# Design review of a nanobody against Leptospira FlgA

This site on the FlgA C-terminal domain-containing protein of Leptospira interrogans mixes acidic, basic and hydrophobic side chains at close quarters. A binder must cover the nonpolar surface without burying charges unpaired, and a charge that attracts one target residue may repel its neighbour. Structures and binding effects here are all computed, judged from how a structure prediction rates the interface, and none is measured.

Target sequence: MHIDWTIKDSKHEKVLSTFRIFSKGRDFIPEAVVRSVSKILASIPPSGSVLKVKDEDLIVNVGALDGLKKGSKIQIYNSSGKSGEATIEEIDYFLSRAVPDNGINGLKTISEGDRIFWKR

Starting nanobody: EVQLVESGGGVVQPGGSLRLSCAASGFALSDVATYWYRQAAGIERELIATIYVSGRTNYVDSVKGRFTISRDNSENTMYLQMNSLRAEDTGLYYCARDGNFISDYKYWGQGTLVTVSS

Numbering is sequential along each chain, with no antibody scheme. Initially, binder Tyr35, Tyr37 and Tyr52 hydrogen-bond to the target's acidic Asp55–Asp57 loop. Binder Phe101 lies against target Ile59 and Leu95, while framework and CDR2 residues cover target Ile104. Each mutant is built on the template, meaning the best design so far.

1. R56K in CDR2 is predicted to be harmless. Arginine rests against target Glu89 and Val99, whereas lysine leaves the valine and forms a salt bridge with the glutamate. The trade appears even, and the template is unchanged.

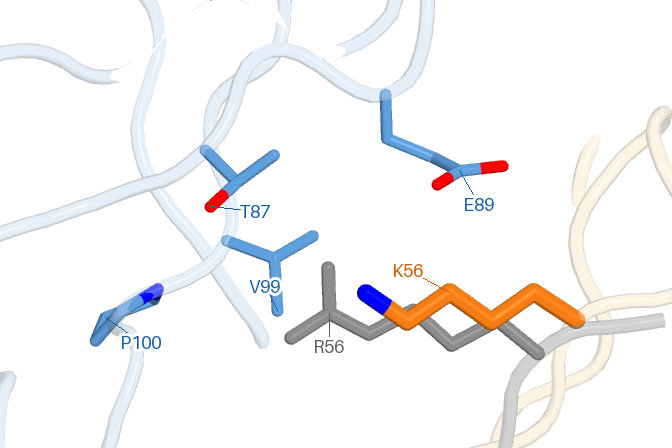
R56K beside target Glu89 and Val99, with the old side chain gray, the new one orange and target residues blue. The close-ups each come from a single predicted structure, whose polar contacts are dashed; only those that persist from model to model count as bonds in the text.

2. With Y52R, D98R and K106Y, predicted affinity falls sharply. In the template, binder Tyr52 hydrogen-bonds to target Asp57, binder Asp98 pairs with target Lys54 and Arg97, and binder Lys106 pairs with target Glu56. The mutant has no reliable pose. Reversing a charge beside two basic residues plausibly hurts, but no substitution is isolated.

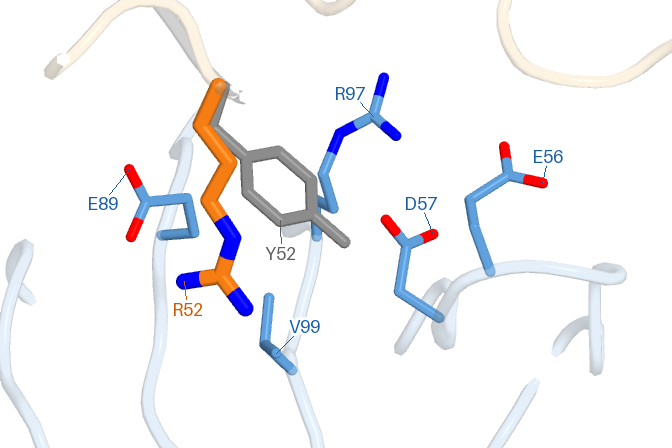
Y52R overlaid on the template pose, near target Asp57, Glu89 and Arg97.

3. Y52D alone is predicted to be very harmful. This CDR2 tyrosine lies across target Asp57, Glu89, Arg97 and Val99, and also hydrogen-bonds to the target's Glu56 backbone. Aspartate's placement is uncertain, but it probably covers less surface and brings negative charge close to several carboxylates.

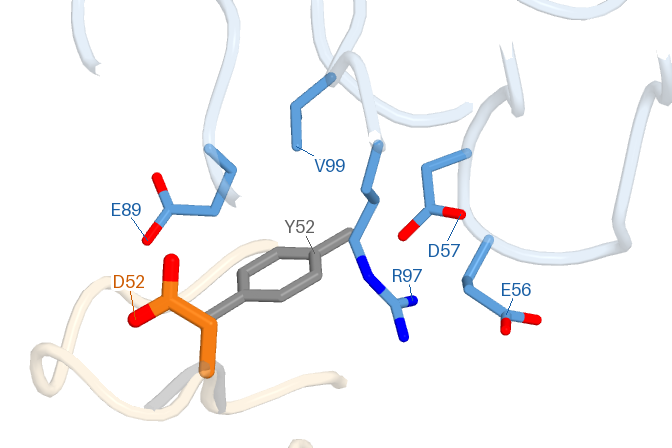
Y52D overlaid on the template pose, near target Glu56, Asp57 and Glu89.

4. Y52L makes the modelled interface deteriorate. Leucine is hydrophobic but lacks the flat ring and the hydroxyl that suit the surface around target Asp57 and Arg97. Its contacts cannot be assigned, though the result suggests that hydrophobicity alone is insufficient here.

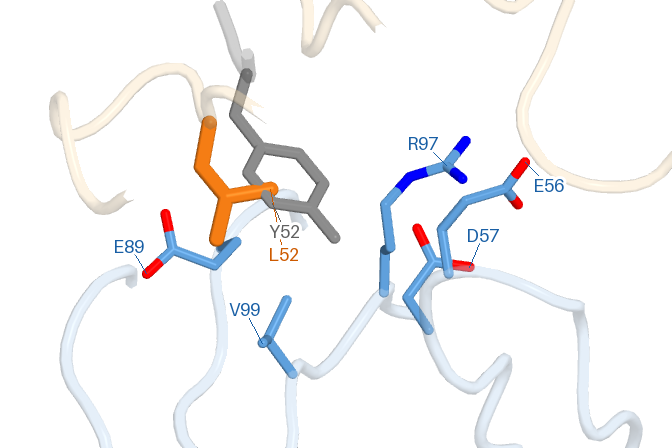
Y52L with target Asp57, Glu89, Arg97 and Val99.

5. S54Y, R56Y and I102Y together lower predicted affinity greatly. Binder Ser54 normally hydrogen-bonds to target Glu89, which binder Arg56 also touches, and binder Ile102 meets target Leu95. Three aromatic rings may crowd these spots, but there is no dependable pose to confirm it.

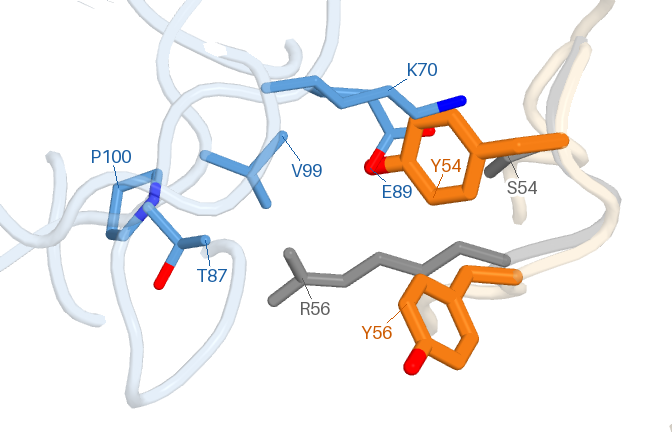
R56Y and S54Y overlaid on the template pose, near target Glu89 and Val99.

6. A33W in CDR1 is predicted to be harmful. Alanine only grazes target Arg97, while tryptophan spreads over target Asp57, Glu89, Glu90, Arg97 and Val99. Meanwhile binder Tyr52 loses its hydrogen bond to target Asp57 and its packing against that residue and target Arg97. The new ring seems to compete with a better-suited one.

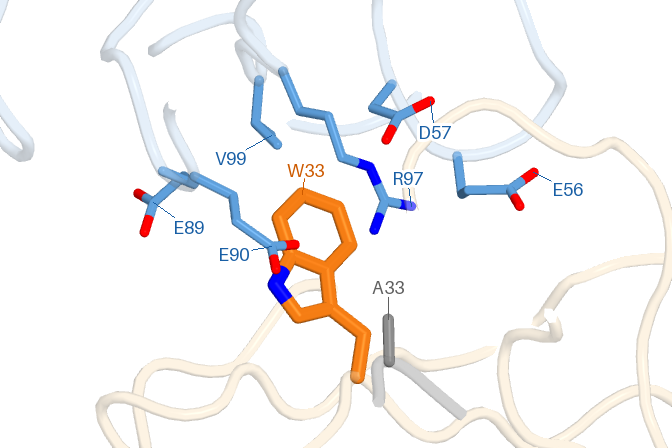
A33W among target Asp57, Glu89, Glu90 and Arg97.

7. V53I in CDR2 leaves predicted affinity about level. Isoleucine settles against target Glu90, which valine scarcely reaches, and binder Val60 loses contact with target Ile104. Extra hydrocarbon against an acidic residue probably offers little, and the substitution is not kept.

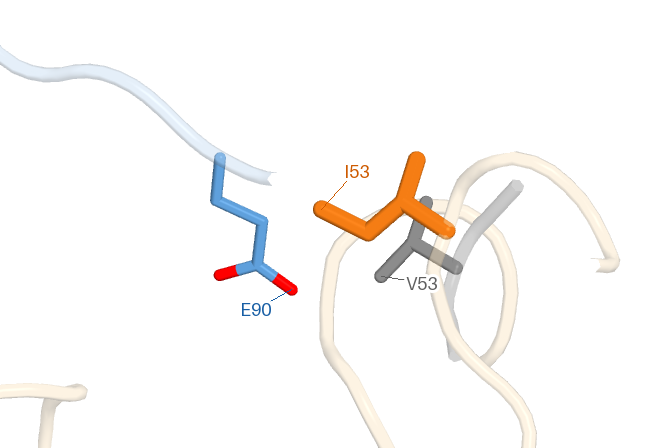
V53I beside target Glu90.

8. With Y52F, S54R and I102L, the modelled interface deteriorates severely. The mutant lacks the hydroxyls that bond to target Asp57 and Glu89, and reshapes the side chain facing target Leu95. Its pose is unresolved. Keeping a ring at binder position 52 does not suffice in this combination, though either accompanying substitution could be responsible.

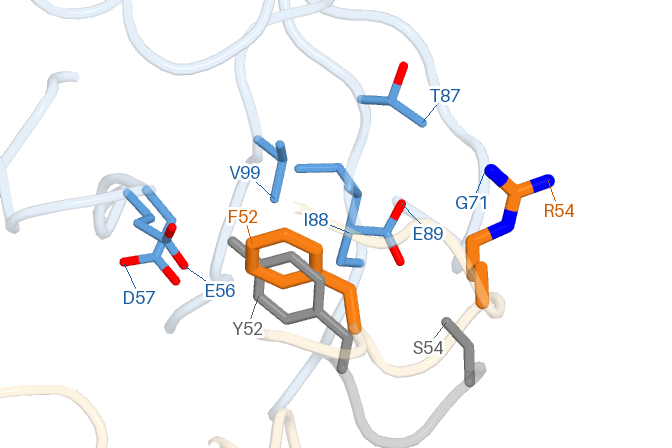
Y52F and S54R with target Glu56, Asp57 and Glu89.

9. V53N is predicted to be harmless. Like valine, asparagine only brushes target Glu90, and it also skims target Lys70 and Glu89. Contacts elsewhere are both gained and lost. This peripheral position seems to tolerate polarity, but the template keeps valine.

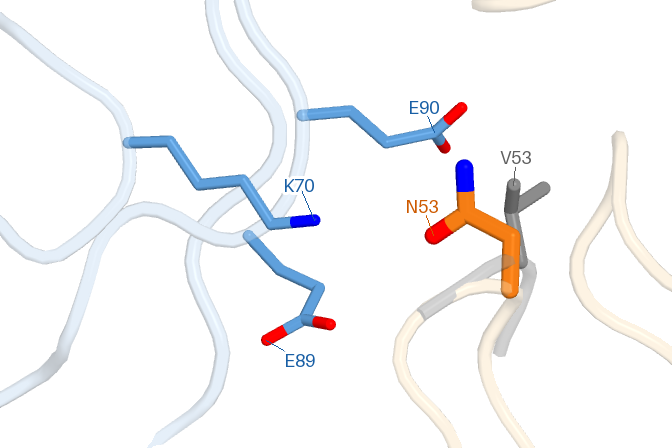
V53N near target Lys70, Glu89 and Glu90.

10. Y35H, N58W and K106N bring a steep fall in predicted affinity. In the template, binder Tyr35 hydrogen-bonds to target Glu56 and Arg97, binder Lys106 pairs with the same glutamate, and binder Asn58 touches target Ile104. Lost polar partners or tryptophan's bulk could explain the fall, but the mutant cannot be placed reliably.

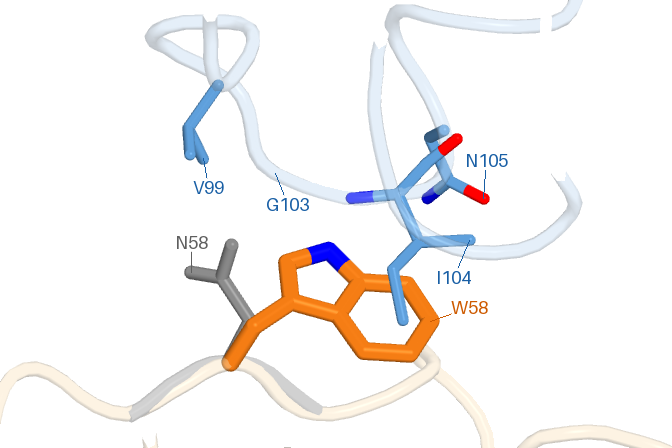
N58W overlaid on the template pose, near target Gly103, Ile104 and Asn105.

11. The combination Y52M, S54H and K106T is predicted to be highly harmful. It replaces binder side chains that bond to target Asp57, Glu89 and Glu56, respectively. The new contacts are unknown, but disturbing the partners of three carboxylates at once is a likely cost.

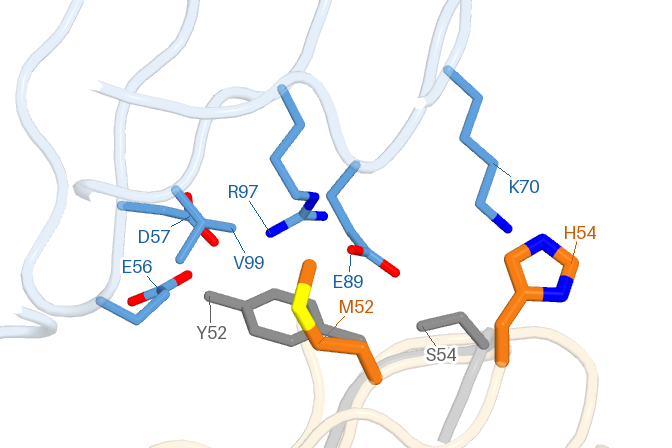
Y52M and S54H overlaid on the template pose, near target Asp57 and Glu89.

12. For Y52L, D98F and F101Y, predicted affinity drops far below the template's. Y52L is already unfavourable alone. This mutant also removes the charge that pairs with target Lys54 and Arg97, and adds a hydroxyl to the ring facing target Ile59. Either could add to the damage, though no trustworthy pose shows how.

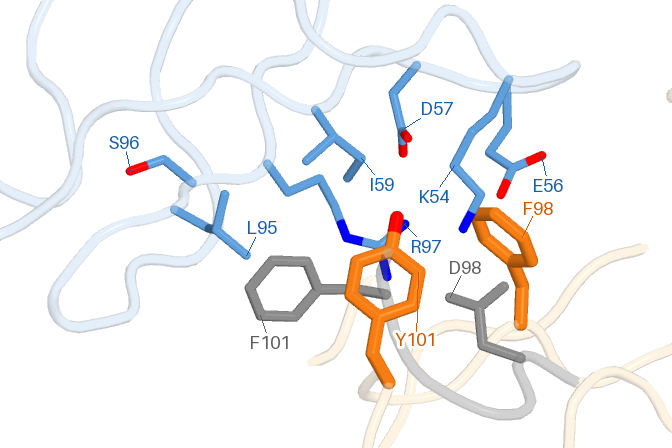
F101Y and D98F overlaid on the template pose, near target Lys54, Ile59 and Arg97.

13. V53P makes no appreciable difference to predicted affinity. Proline contacts target Glu89 and Glu90 more fully than valine, and backbone hydrogen bonds appear nearby, but binder Leu47 and Val60 lose target Ile104. These shifts may cancel, and the starting design remains the template.

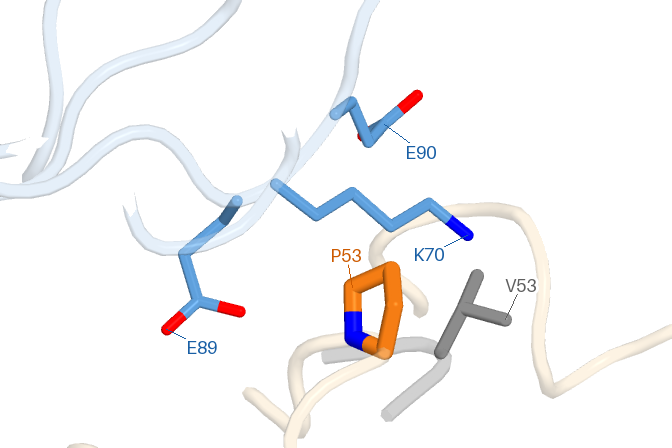
V53P with target Lys70, Glu89 and Glu90.

14. D98E in CDR3 is predicted to be helpful. Glutamate keeps the salt bridge to target Arg97, loses the one to target Lys54, and sits near target Glu90 as well as Glu56. Its longer reach may suit the arginine better, but the contacts do not clearly explain the gain. This mutant becomes the template.

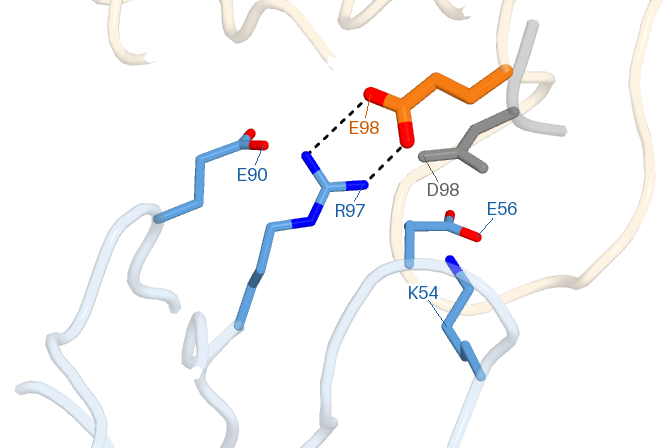
D98E among target Lys54, Glu56, Glu90 and Arg97.

15. S54D, Y59T and E98I cause the modelled interface to deteriorate greatly. Isoleucine cannot keep the salt bridge to target Arg97, and aspartate puts an acid where serine bonds to target Glu89. Binder Tyr59 bonds to target Ile104 backbone to backbone, so its replacement is harder to interpret. The mutant's pose is uncertain, and the effects cannot be separated.

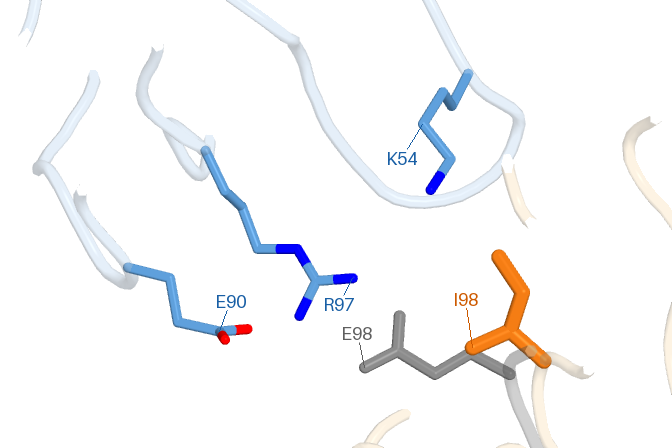
E98I overlaid on the template pose, near target Lys54, Glu90 and Arg97.

16. T50K with Y59F is predicted to be very harmful. Binder Thr50 lightly touches target Glu56 and Ile104, and a long, charged lysine may not fit there. Phenylalanine could in principle retain the tyrosine's backbone bond, making lysine the likelier cause, but neither a settled pose nor a single substitution establishes this.

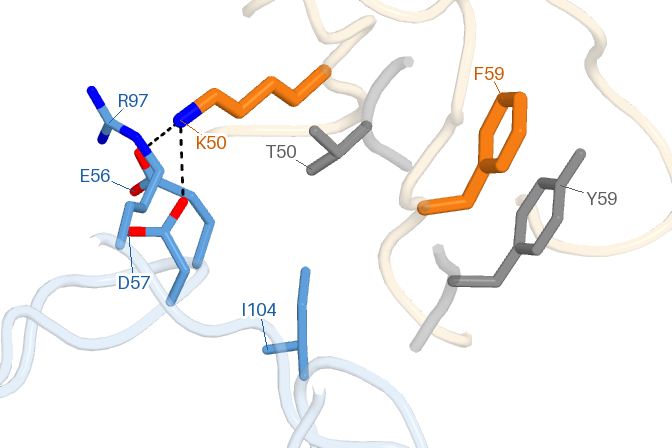
T50K and Y59F with target Glu56, Asp57, Arg97 and Ile104.

17. With N58V and F101W, predicted affinity rises. Valine retains asparagine's contact with target Ile104. Tryptophan keeps phenylalanine's backbone bond to target Lys54 and its packing against target Ile59, Glu90, Ser96 and Arg97, while adding target Ile91, Asp92 and Leu95 relative to the template. The larger ring plausibly fills this surface better, although valine may contribute. Both substitutions are carried forward.

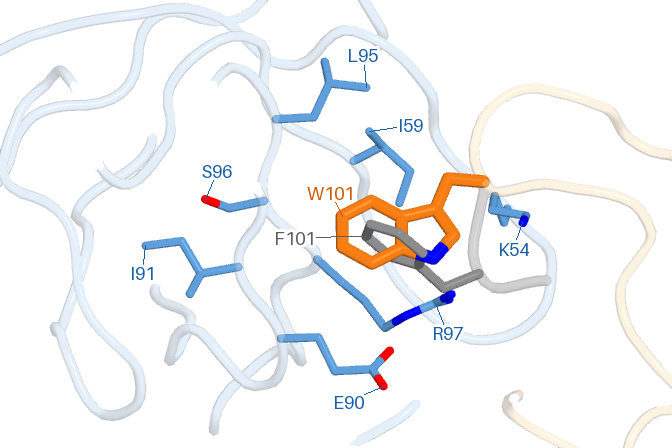
F101W with target Ile59, Ile91, Leu95 and Arg97.

18. L29I, V53K and R56K together improve the modelled interface. Binder position 29 has no persistent target contact before or after. Binder Lys53 touches target Glu90 less than valine does, and binder Lys56 stays against target Glu89 and Val99 without the salt bridge arginine makes in this template. Binder Tyr35 regains hydrogen bonds to target Glu56 and Arg97, while some other polar contacts lapse. Added positive charge near the glutamates may help, but the cause is unclear. All three substitutions are kept.

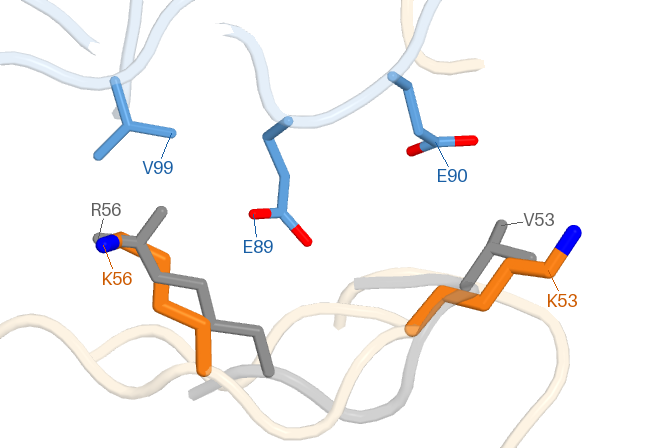
R56K and V53K beside target Glu89, Glu90 and Val99.

Mutant 18 is the best design overall. It carries L29I, V53K, R56K, N58V, D98E and F101W, with a confidently modelled interface and predicted affinity far above that of the start.

Final nanobody: EVQLVESGGGVVQPGGSLRLSCAASGFAISDVATYWYRQAAGIERELIATIYKSGKTVYVDSVKGRFTISRDNSENTMYLQMNSLRAEDTGLYYCAREGNWISDYKYWGQGTLVTVSS

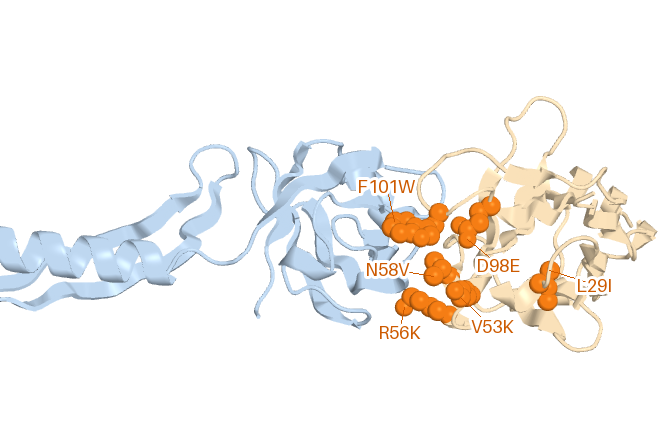
The final complex, with the target pale blue, the binder pale orange and side chains that differ from the start as orange spheres.

The predictions favour a binder that meets this target's acidic residues with hydroxyl groups and covers its strands with aromatic rings. Binder Tyr52 does both and has the clearest support, since both single replacements lower predicted affinity. Binder Tyr35, Tyr37 and Ser54 supply hydrogen bonds to target Glu56, Asp55 and Glu89, respectively, although none is tested alone. In CDR3, glutamate is favoured over aspartate at position 98, facing target Arg97. Tryptophan at binder position 101 is favoured jointly with a compact valine at 58, which shares target Ile104 with binder Leu47. Binder Asp104 and Lys106 add salt bridges to target Lys52 and Glu56.

There is room for variation at binder position 53, and position 56 accepts either arginine or lysine. The predictions argue against replacing binder Tyr52 or crowding it with a large ring at 33. On the weaker evidence of combined substitutions, they also discourage removing the acid at binder position 98, placing a bulky or acidic residue at 54, and introducing lysine at 50.